The site on this bacterial helix-turn-helix domain-containing protein poses a problem of mixed chemistry. Its helices place an exposed leucine among arginines and a glutamate, while the neighbouring strands and turn offer an isoleucine, backbone hydrogen-bonding groups and more positive charge. A binder has to cover the nonpolar patches while accommodating the charges between them. All structures and outcomes here are computed, with effects on binding predicted from modelled interfaces rather than measured.

Target: MSQFSRLLTTKALADRWGVSNRSLEGRRLRGEGPPFVKIGASVRYRLEDVEAWLVAQTRQSTSDQGPDQDAA

Starting design, a 91-residue minibinder: QIRISRELREIARRYLILEDRLTEAKEAYDASGGKSPRLERIIIRYWDLLDRLLDRAMELINAELEEAGEEKMTEEEFARFFRALLAEAAQ

Co-folded model of the target and the binder:
């Protein structure tokens, strides 16, 4: 299938989203962020899992009436 | 066949200490009802320190692999290696 060499640090994911590292970590502490994996106590994000999570969140929170870019 | 250097063992020891402190901070955070901004800040700091140690370990391992003419570890290979390193250091 696809390789999984694209693990993102918290900082890298926060940078991609244009949010602060602290904001993402706060959401994670409250159980409100995207899925992650652990290396010891350190958190890493699989890019494909985060993208799938974003799609699932969008479909849950809207009626699917707006422009949907899910063509790929 | 990566040699476990003195520096890698020291990183693993420091990592385990910070993990214990993170666990204690998370337990205190839960006992506070999950509403302590001070404990949240402390937990986030421990996460940041743990990330820096992990990054340093990866740098050392990949430098050794490059010196031996070998390819860098994938993230998944590194995760398995580092977990084993921590388990060994915990004994």

In this first baseline, the binder's second helix lays Trp47 against target Glu25, Arg28 and Leu29. Its first helix reaches the target's turn around Ala41, and its third covers target Ile39.

Trial 1 combines Y29Q, E40F and E76R, and is expected to reduce affinity sharply. Binder Tyr29 and Glu40 both rest on target Leu29 in the baseline, while Glu76 has no steady partner. The variant has no reliable binding pose. Disturbed packing around the leucine is a plausible cause, though the edits cannot be separated.

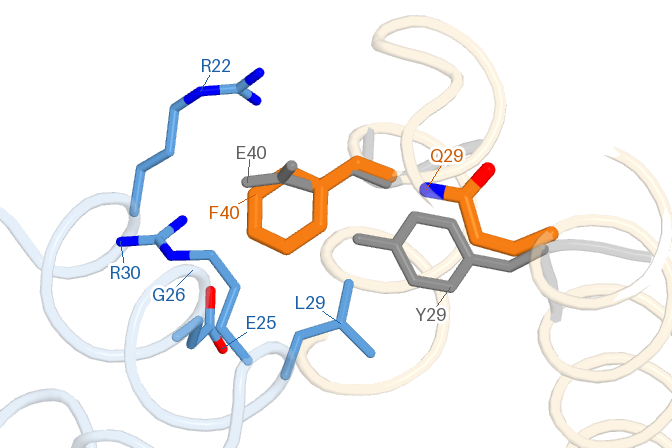
E40F and Y29Q laid onto the baseline pose near target Glu25, Leu29 and Arg30, with old side chains gray, new ones orange and target residues blue. These views use one predicted model apiece and draw its polar contacts as dashes; only those that persist from model to model count as bonds in the text.

Trial 2, with Y29L, D55N and R83Q, is expected to reduce affinity. The new leucine still covers target Leu29, but Asn55 gives up the aspartate's salt bridge to target Arg44. Gln83 only grazes the strand where binder Arg83 hydrogen-bonds to the backbone of target Lys38. The lost polar links probably account for the decline.

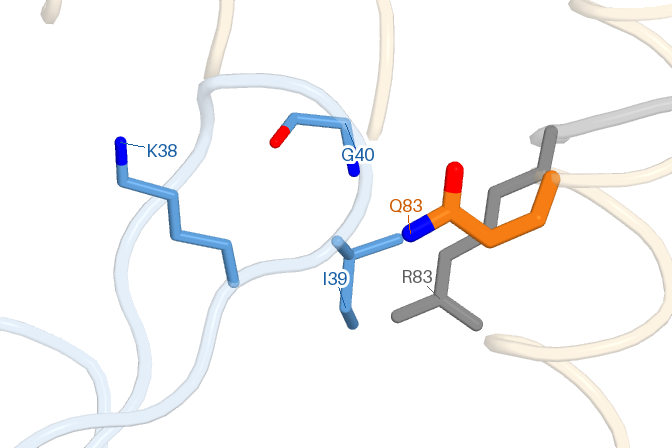
R83Q beside target Lys38, Ile39 and Gly40.

In trial 3, E40D, I43L and I44K are expected to reduce affinity greatly. Binder Glu40 and Ile43 ordinarily lie against target Leu29, and Ile44 against target Glu25. Lysine might seem a natural partner for that glutamate, yet no dependable pose emerges. Reshaping three neighbouring side chains may spoil the fit between the helices.

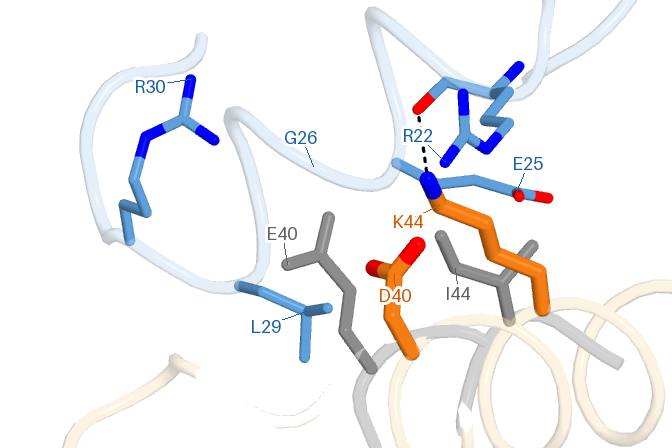
I44K and E40D near target Arg22, Glu25 and Leu29.

Trial 4 makes the single edit Y15H, which is expected to enhance affinity. Binder Tyr15 hydrogen-bonds to target Ser42 and to the backbone of Ile39, Ala41 and Ser42. His15 instead nestles against Gly40 and Ala41, bonding to the Ala41 backbone, while binder Glu19 loses its own bond there. Elsewhere, binder Leu50 reaches target Ala41 and Ser42, binder Thr74 meets target Phe4, and binder Lys26 no longer sits near the like-charged target Lys38. The smaller ring may let the surfaces settle together more comfortably. His15 enters the baseline.

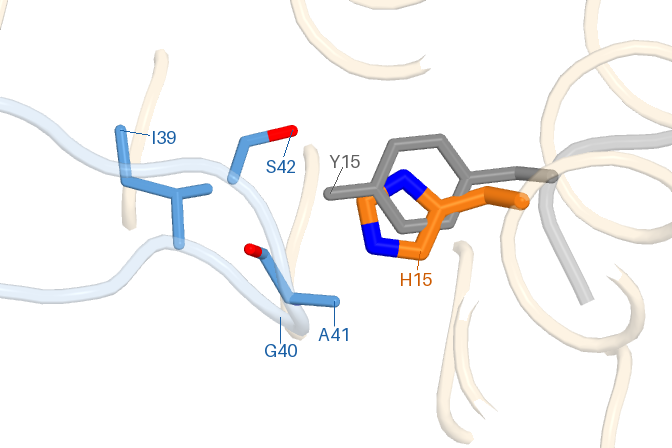
Y15H at target Ile39, Gly40, Ala41 and Ser42.

Trial 5 introduces I44V, D51G and L54G, and a large reduction in affinity is expected. Binder Asp51 loses its salt bridge to target Arg44, and binder Leu54 its packing on target Ile39, Ser42 and Arg44. The binder adopts a different pose, with Val44 on target Trp17, away from Arg22 and Glu25. The glycines remove side chains and probably also loosen the helix.

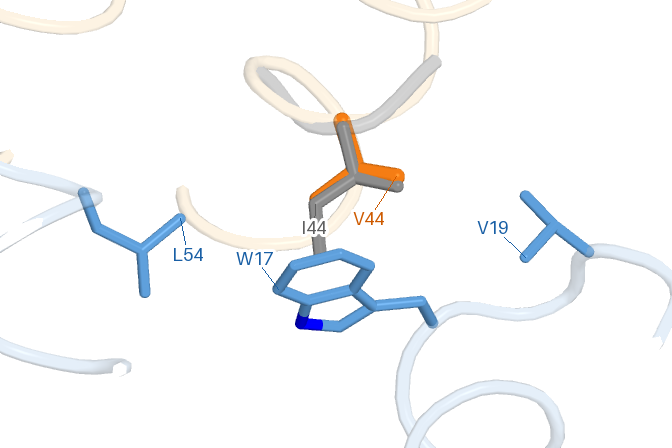
I44V with the old binder laid onto the new pose, near target Trp17, Val19 and Leu54.

For trial 6, I43L, R83A and L86R are expected to reduce affinity substantially. In the baseline, binder Ile43 contacts target Leu29, Arg83 bonds to the target Lys38 backbone, and Leu86 brushes target Gly40. The variant cannot be placed with confidence. Alanine cannot supply the arginine's hydrogen bond, but any of the edits could contribute.

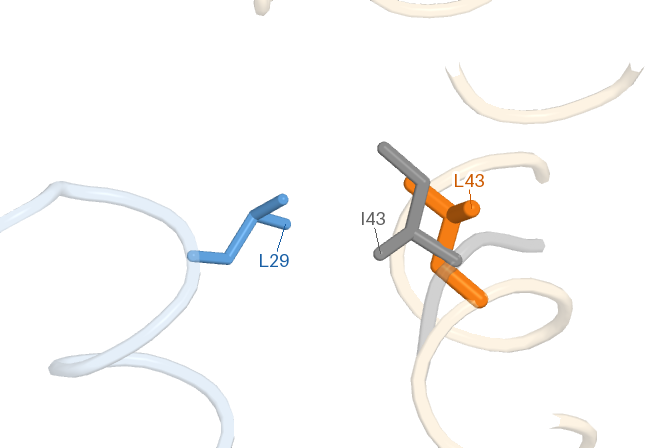
I43L next to target Leu29.

Trial 7 brings H15S, E19Q and E40W, which are expected to reduce affinity sharply. Binder His15 and Glu19 both lie on target Ala41, and Glu40 on target Leu29. With both regions altered, the modelled pose is uncertain. Serine may leave a gap at the turn, or tryptophan may crowd the target helix.

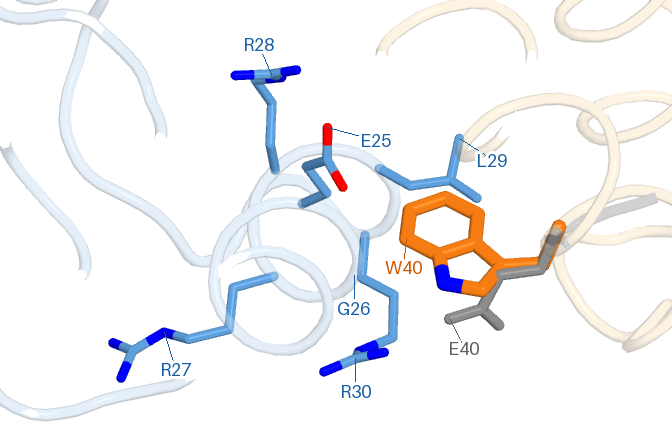
E40W laid onto the baseline pose near target Glu25, Arg28, Leu29 and Arg30.

In trial 8, L50Y alone is expected to reduce affinity greatly. Binder Leu50 packs against target Ala41 while its backbone hydrogen-bonds to target Ser42, and with tyrosine no convincing pose is found. Such a close approach may favor a compact aliphatic side chain over a long, rigid phenol.

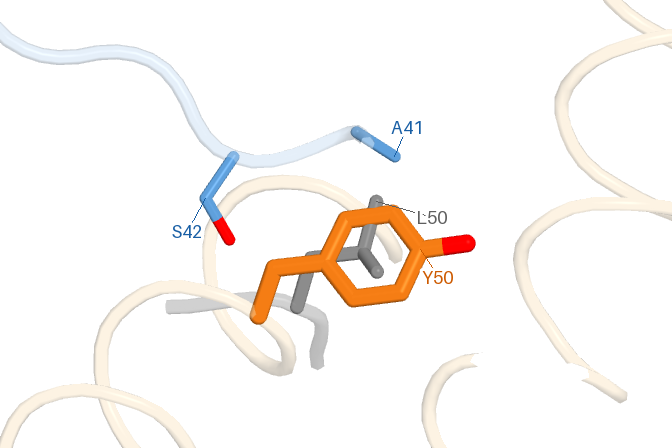
L50Y beside target Ala41 and Ser42.

Trial 9 tests L8A, D51S and E75D, together expected to enhance affinity. Binder Asp51 pairs with target Arg44 but also sits near the negative target Glu25. Ser51 removes that likely repulsion and holds Arg44 through side-chain and backbone hydrogen bonds. Asp75 keeps the packing on target Leu7 and adds a bond to its backbone, while binder position 8 has no steady contact before or after. At the turn, binder His15 switches to target Ser42, and binder Glu19 takes over Gly40 and the Ala41 backbone. The edits share the credit, and all three join the baseline.

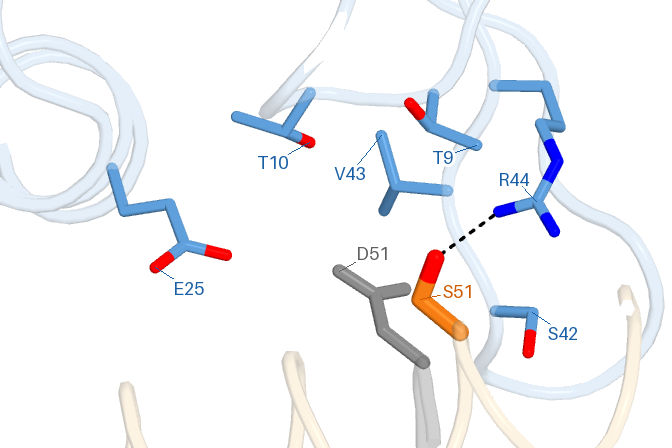
D51S among target Thr9, Glu25, Ser42 and Arg44.

With R41Y, L50Y and D75Q, trial 10 is expected to reduce affinity by a wide margin. Binder Tyr41 still touches target Arg22, now without a like charge, but Gln75 scarcely reaches target Leu7 and binder Glu19 loses its backbone bond at the turn. Tyr50 retains the leucine's contacts this time, so the contacts alone do not explain why both variants carrying it fare poorly.

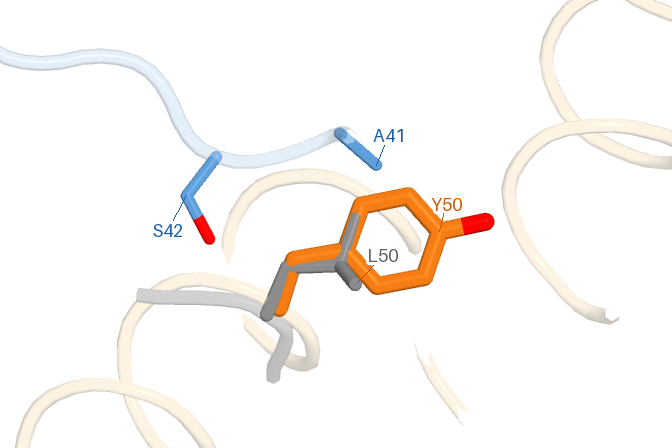
L50Y with target Ala41 and Ser42.

Trial 11 makes I43F, L50T and L54P, and affinity is expected to be greatly reduced. The binder's original residues cover target Leu29, Ala41, and Ile39 with Arg44, respectively. No stable placement is predicted for the variant. Proline lacks the amide hydrogen that a helix relies on and may distort this one, though the other edits could matter too.

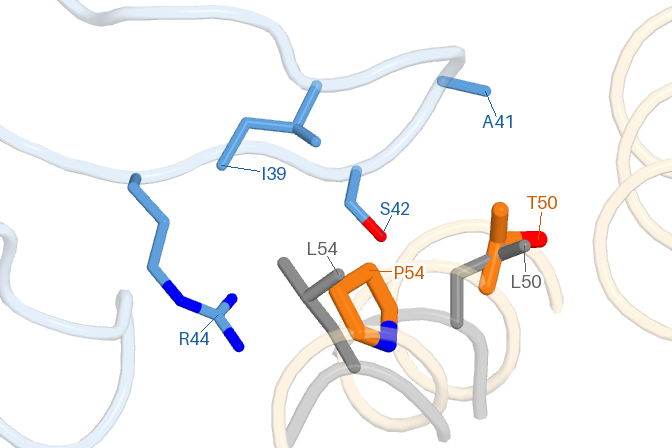
L54P and L50T laid onto the baseline pose near target Ile39, Ala41, Ser42 and Arg44.

In trial 12, E19Q, R41M and I44E are expected to reduce affinity severely. Binder Gln19 preserves the bond to the target Ala41 backbone, while Met41 leaves target Arg22. Binder Glu44 bonds to target Asn21 where isoleucine packed on Glu25. The pose shifts, and binder Tyr29 and Glu40 come off target Leu29. An acid placed by Glu25 may drive that movement.

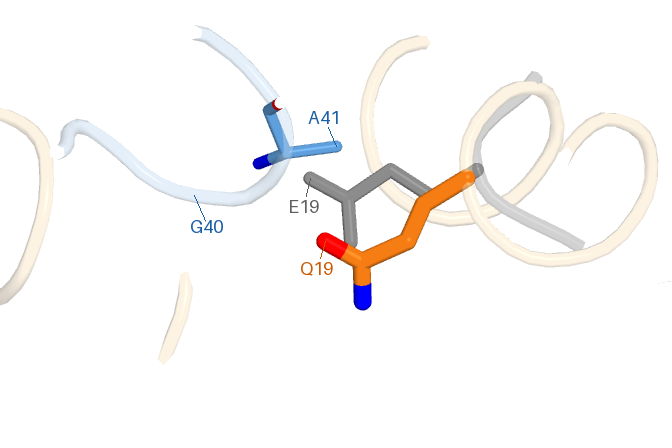
E19Q with the old binder laid onto the new pose, at target Gly40 and Ala41.

Trial 13 combines R41N, I44F and R45D, and is expected to enhance affinity. Asn41 removes a positive charge beside target Arg22. Asp45, at a position with no steady contact before, forms a salt bridge to that arginine. Binder Asp48 now pairs with it too and bonds to target Asn21, although it also lies near Glu25. Where isoleucine touched only Glu25, Phe44 spreads across target Arg22, Glu25, Gly26 and Leu29. Better charge matching and broader packing probably both help, and all three edits pass into the baseline.

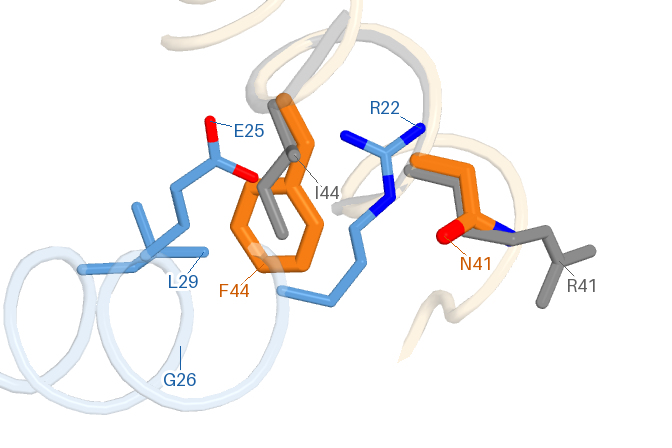
I44F and R41N facing target Arg22, Glu25, Gly26 and Leu29.

Trial 14 applies E40D, D48S and S51Y, with a steep reduction in affinity expected. The shorter Asp40 hardly reaches target Leu29, and Ser48 loses the links to target Asn21 and Arg22. Tyr51 leans on target Thr9 and Arg44 but lacks the serine's hydrogen bonds. Added bulk apparently does not compensate for these losses.

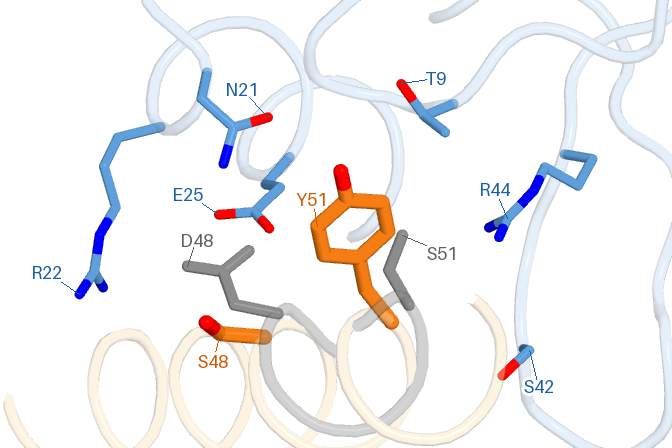
S51Y and D48S near target Thr9, Asn21, Arg22 and Arg44.

In trial 15, L54V, A79F and R83Y are expected to reduce affinity. Binder Phe79 extends beyond target Ile39 to Leu7 and Lys38, and binder Leu86 gains contact with Ile39. However, Val54 no longer reaches Ile39, Tyr83 forfeits the bond to the Lys38 backbone, and binder Glu76 loses target Leu7 and its salt bridge to target Arg46. These losses seem to outweigh the new packing.

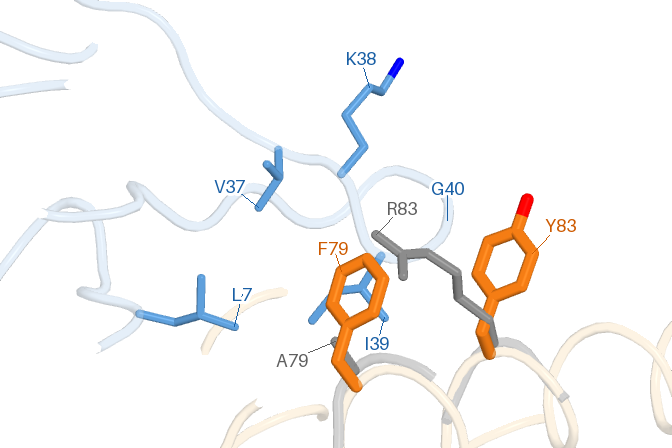
A79F and R83Y near target Leu7, Lys38, Ile39 and Gly40.

Trial 16 makes H15L, which is expected to leave affinity about unchanged. Leu15 cannot hydrogen-bond to target Ser42, and binder Glu19 loses its hold on Gly40 and the Ala41 backbone. Binder Leu54 and Leu86 gain packing on target Ser42 and Ile39, respectively, perhaps in compensation. The histidine's hydrogen bond therefore looks dispensable, but the baseline keeps His15.

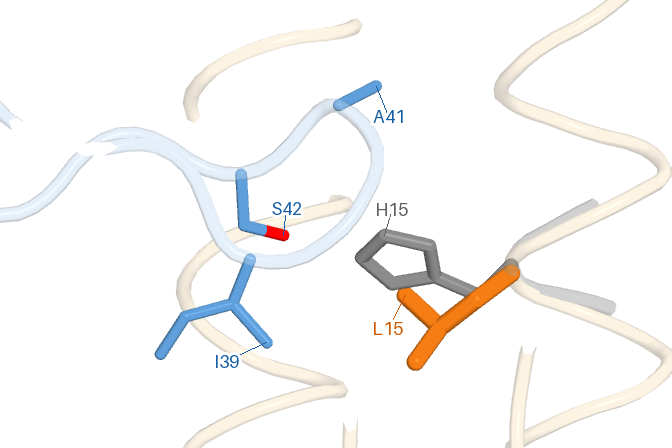
H15L near target Ile39, Ala41 and Ser42.

Trial 17 introduces E40Q, F44R and L54Q, which are expected to reduce affinity sharply. Binder Glu40 and Phe44 cover target Leu29, and binder Leu54 covers target Ile39 and Arg44. The variant yields no trustworthy pose. Polar replacements probably weaken both packing regions, and the new arginine would put positive charge near target Arg22.

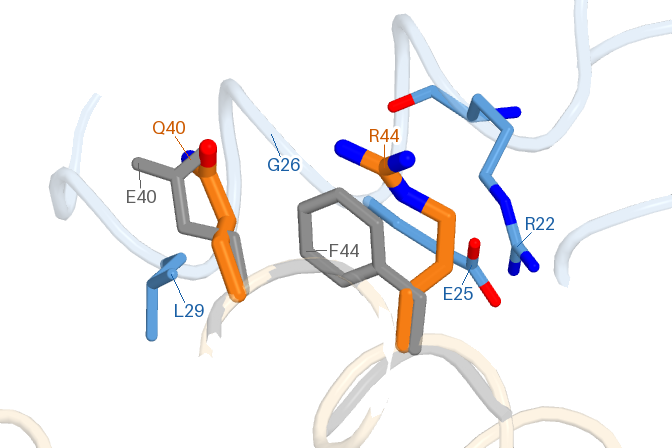
F44R and E40Q laid onto the baseline pose near target Arg22, Glu25, Gly26 and Leu29.

The best design is the baseline from trial 13, carrying L8A, Y15H, R41N, I44F, R45D, D51S and E75D. Its interface is modelled with confidence, and its predicted affinity is far better than that of the start.

Final design: QIRISREAREIARRHLILEDRLTEAKEAYDASGGKSPRLENIIFDYWDLLSRLLDRAMELINAELEEAGEEKMTDEEFARFFRALLAEAAQ

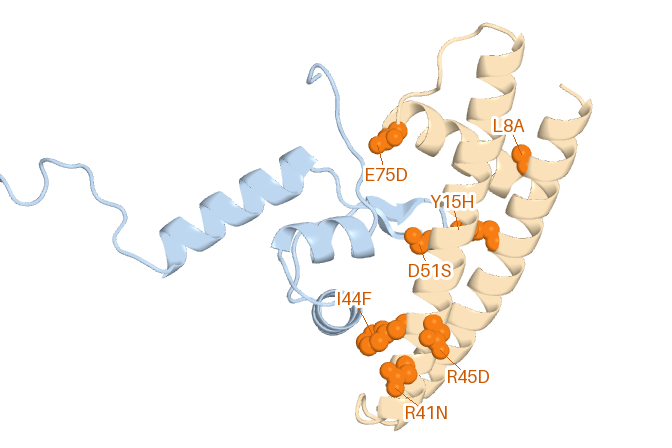
The whole final complex, with the target pale blue, the binder pale orange and side chains that differ from the start as orange spheres.

Against the target's helices, the predictions favor broad packing, with binder Phe44 and Trp47 over target Glu25 and Leu29, supported by binder Tyr29, Glu40 and Ile43. They favor acids at binder positions 45 and 48 for target Arg22, and a small neutral hydrogen-bonding residue at 51 with Asp55 for target Arg44.

Along the strands and turn, they favor leucines at binder positions 50 and 54, Ala79 and Phe82 on target Ile39, and Arg83 reaching the target Lys38 backbone. Binder position 15 does better with histidine than tyrosine and tolerates leucine. Binder Asp75 and Glu76 extend the interface to target Leu7 and Arg46.

The predictions disfavor tyrosine at binder position 50. More tentatively, since those edits came in groups, they argue against charge at position 44, positive charge facing target Arg22, and glycine or proline in the binder's second helix.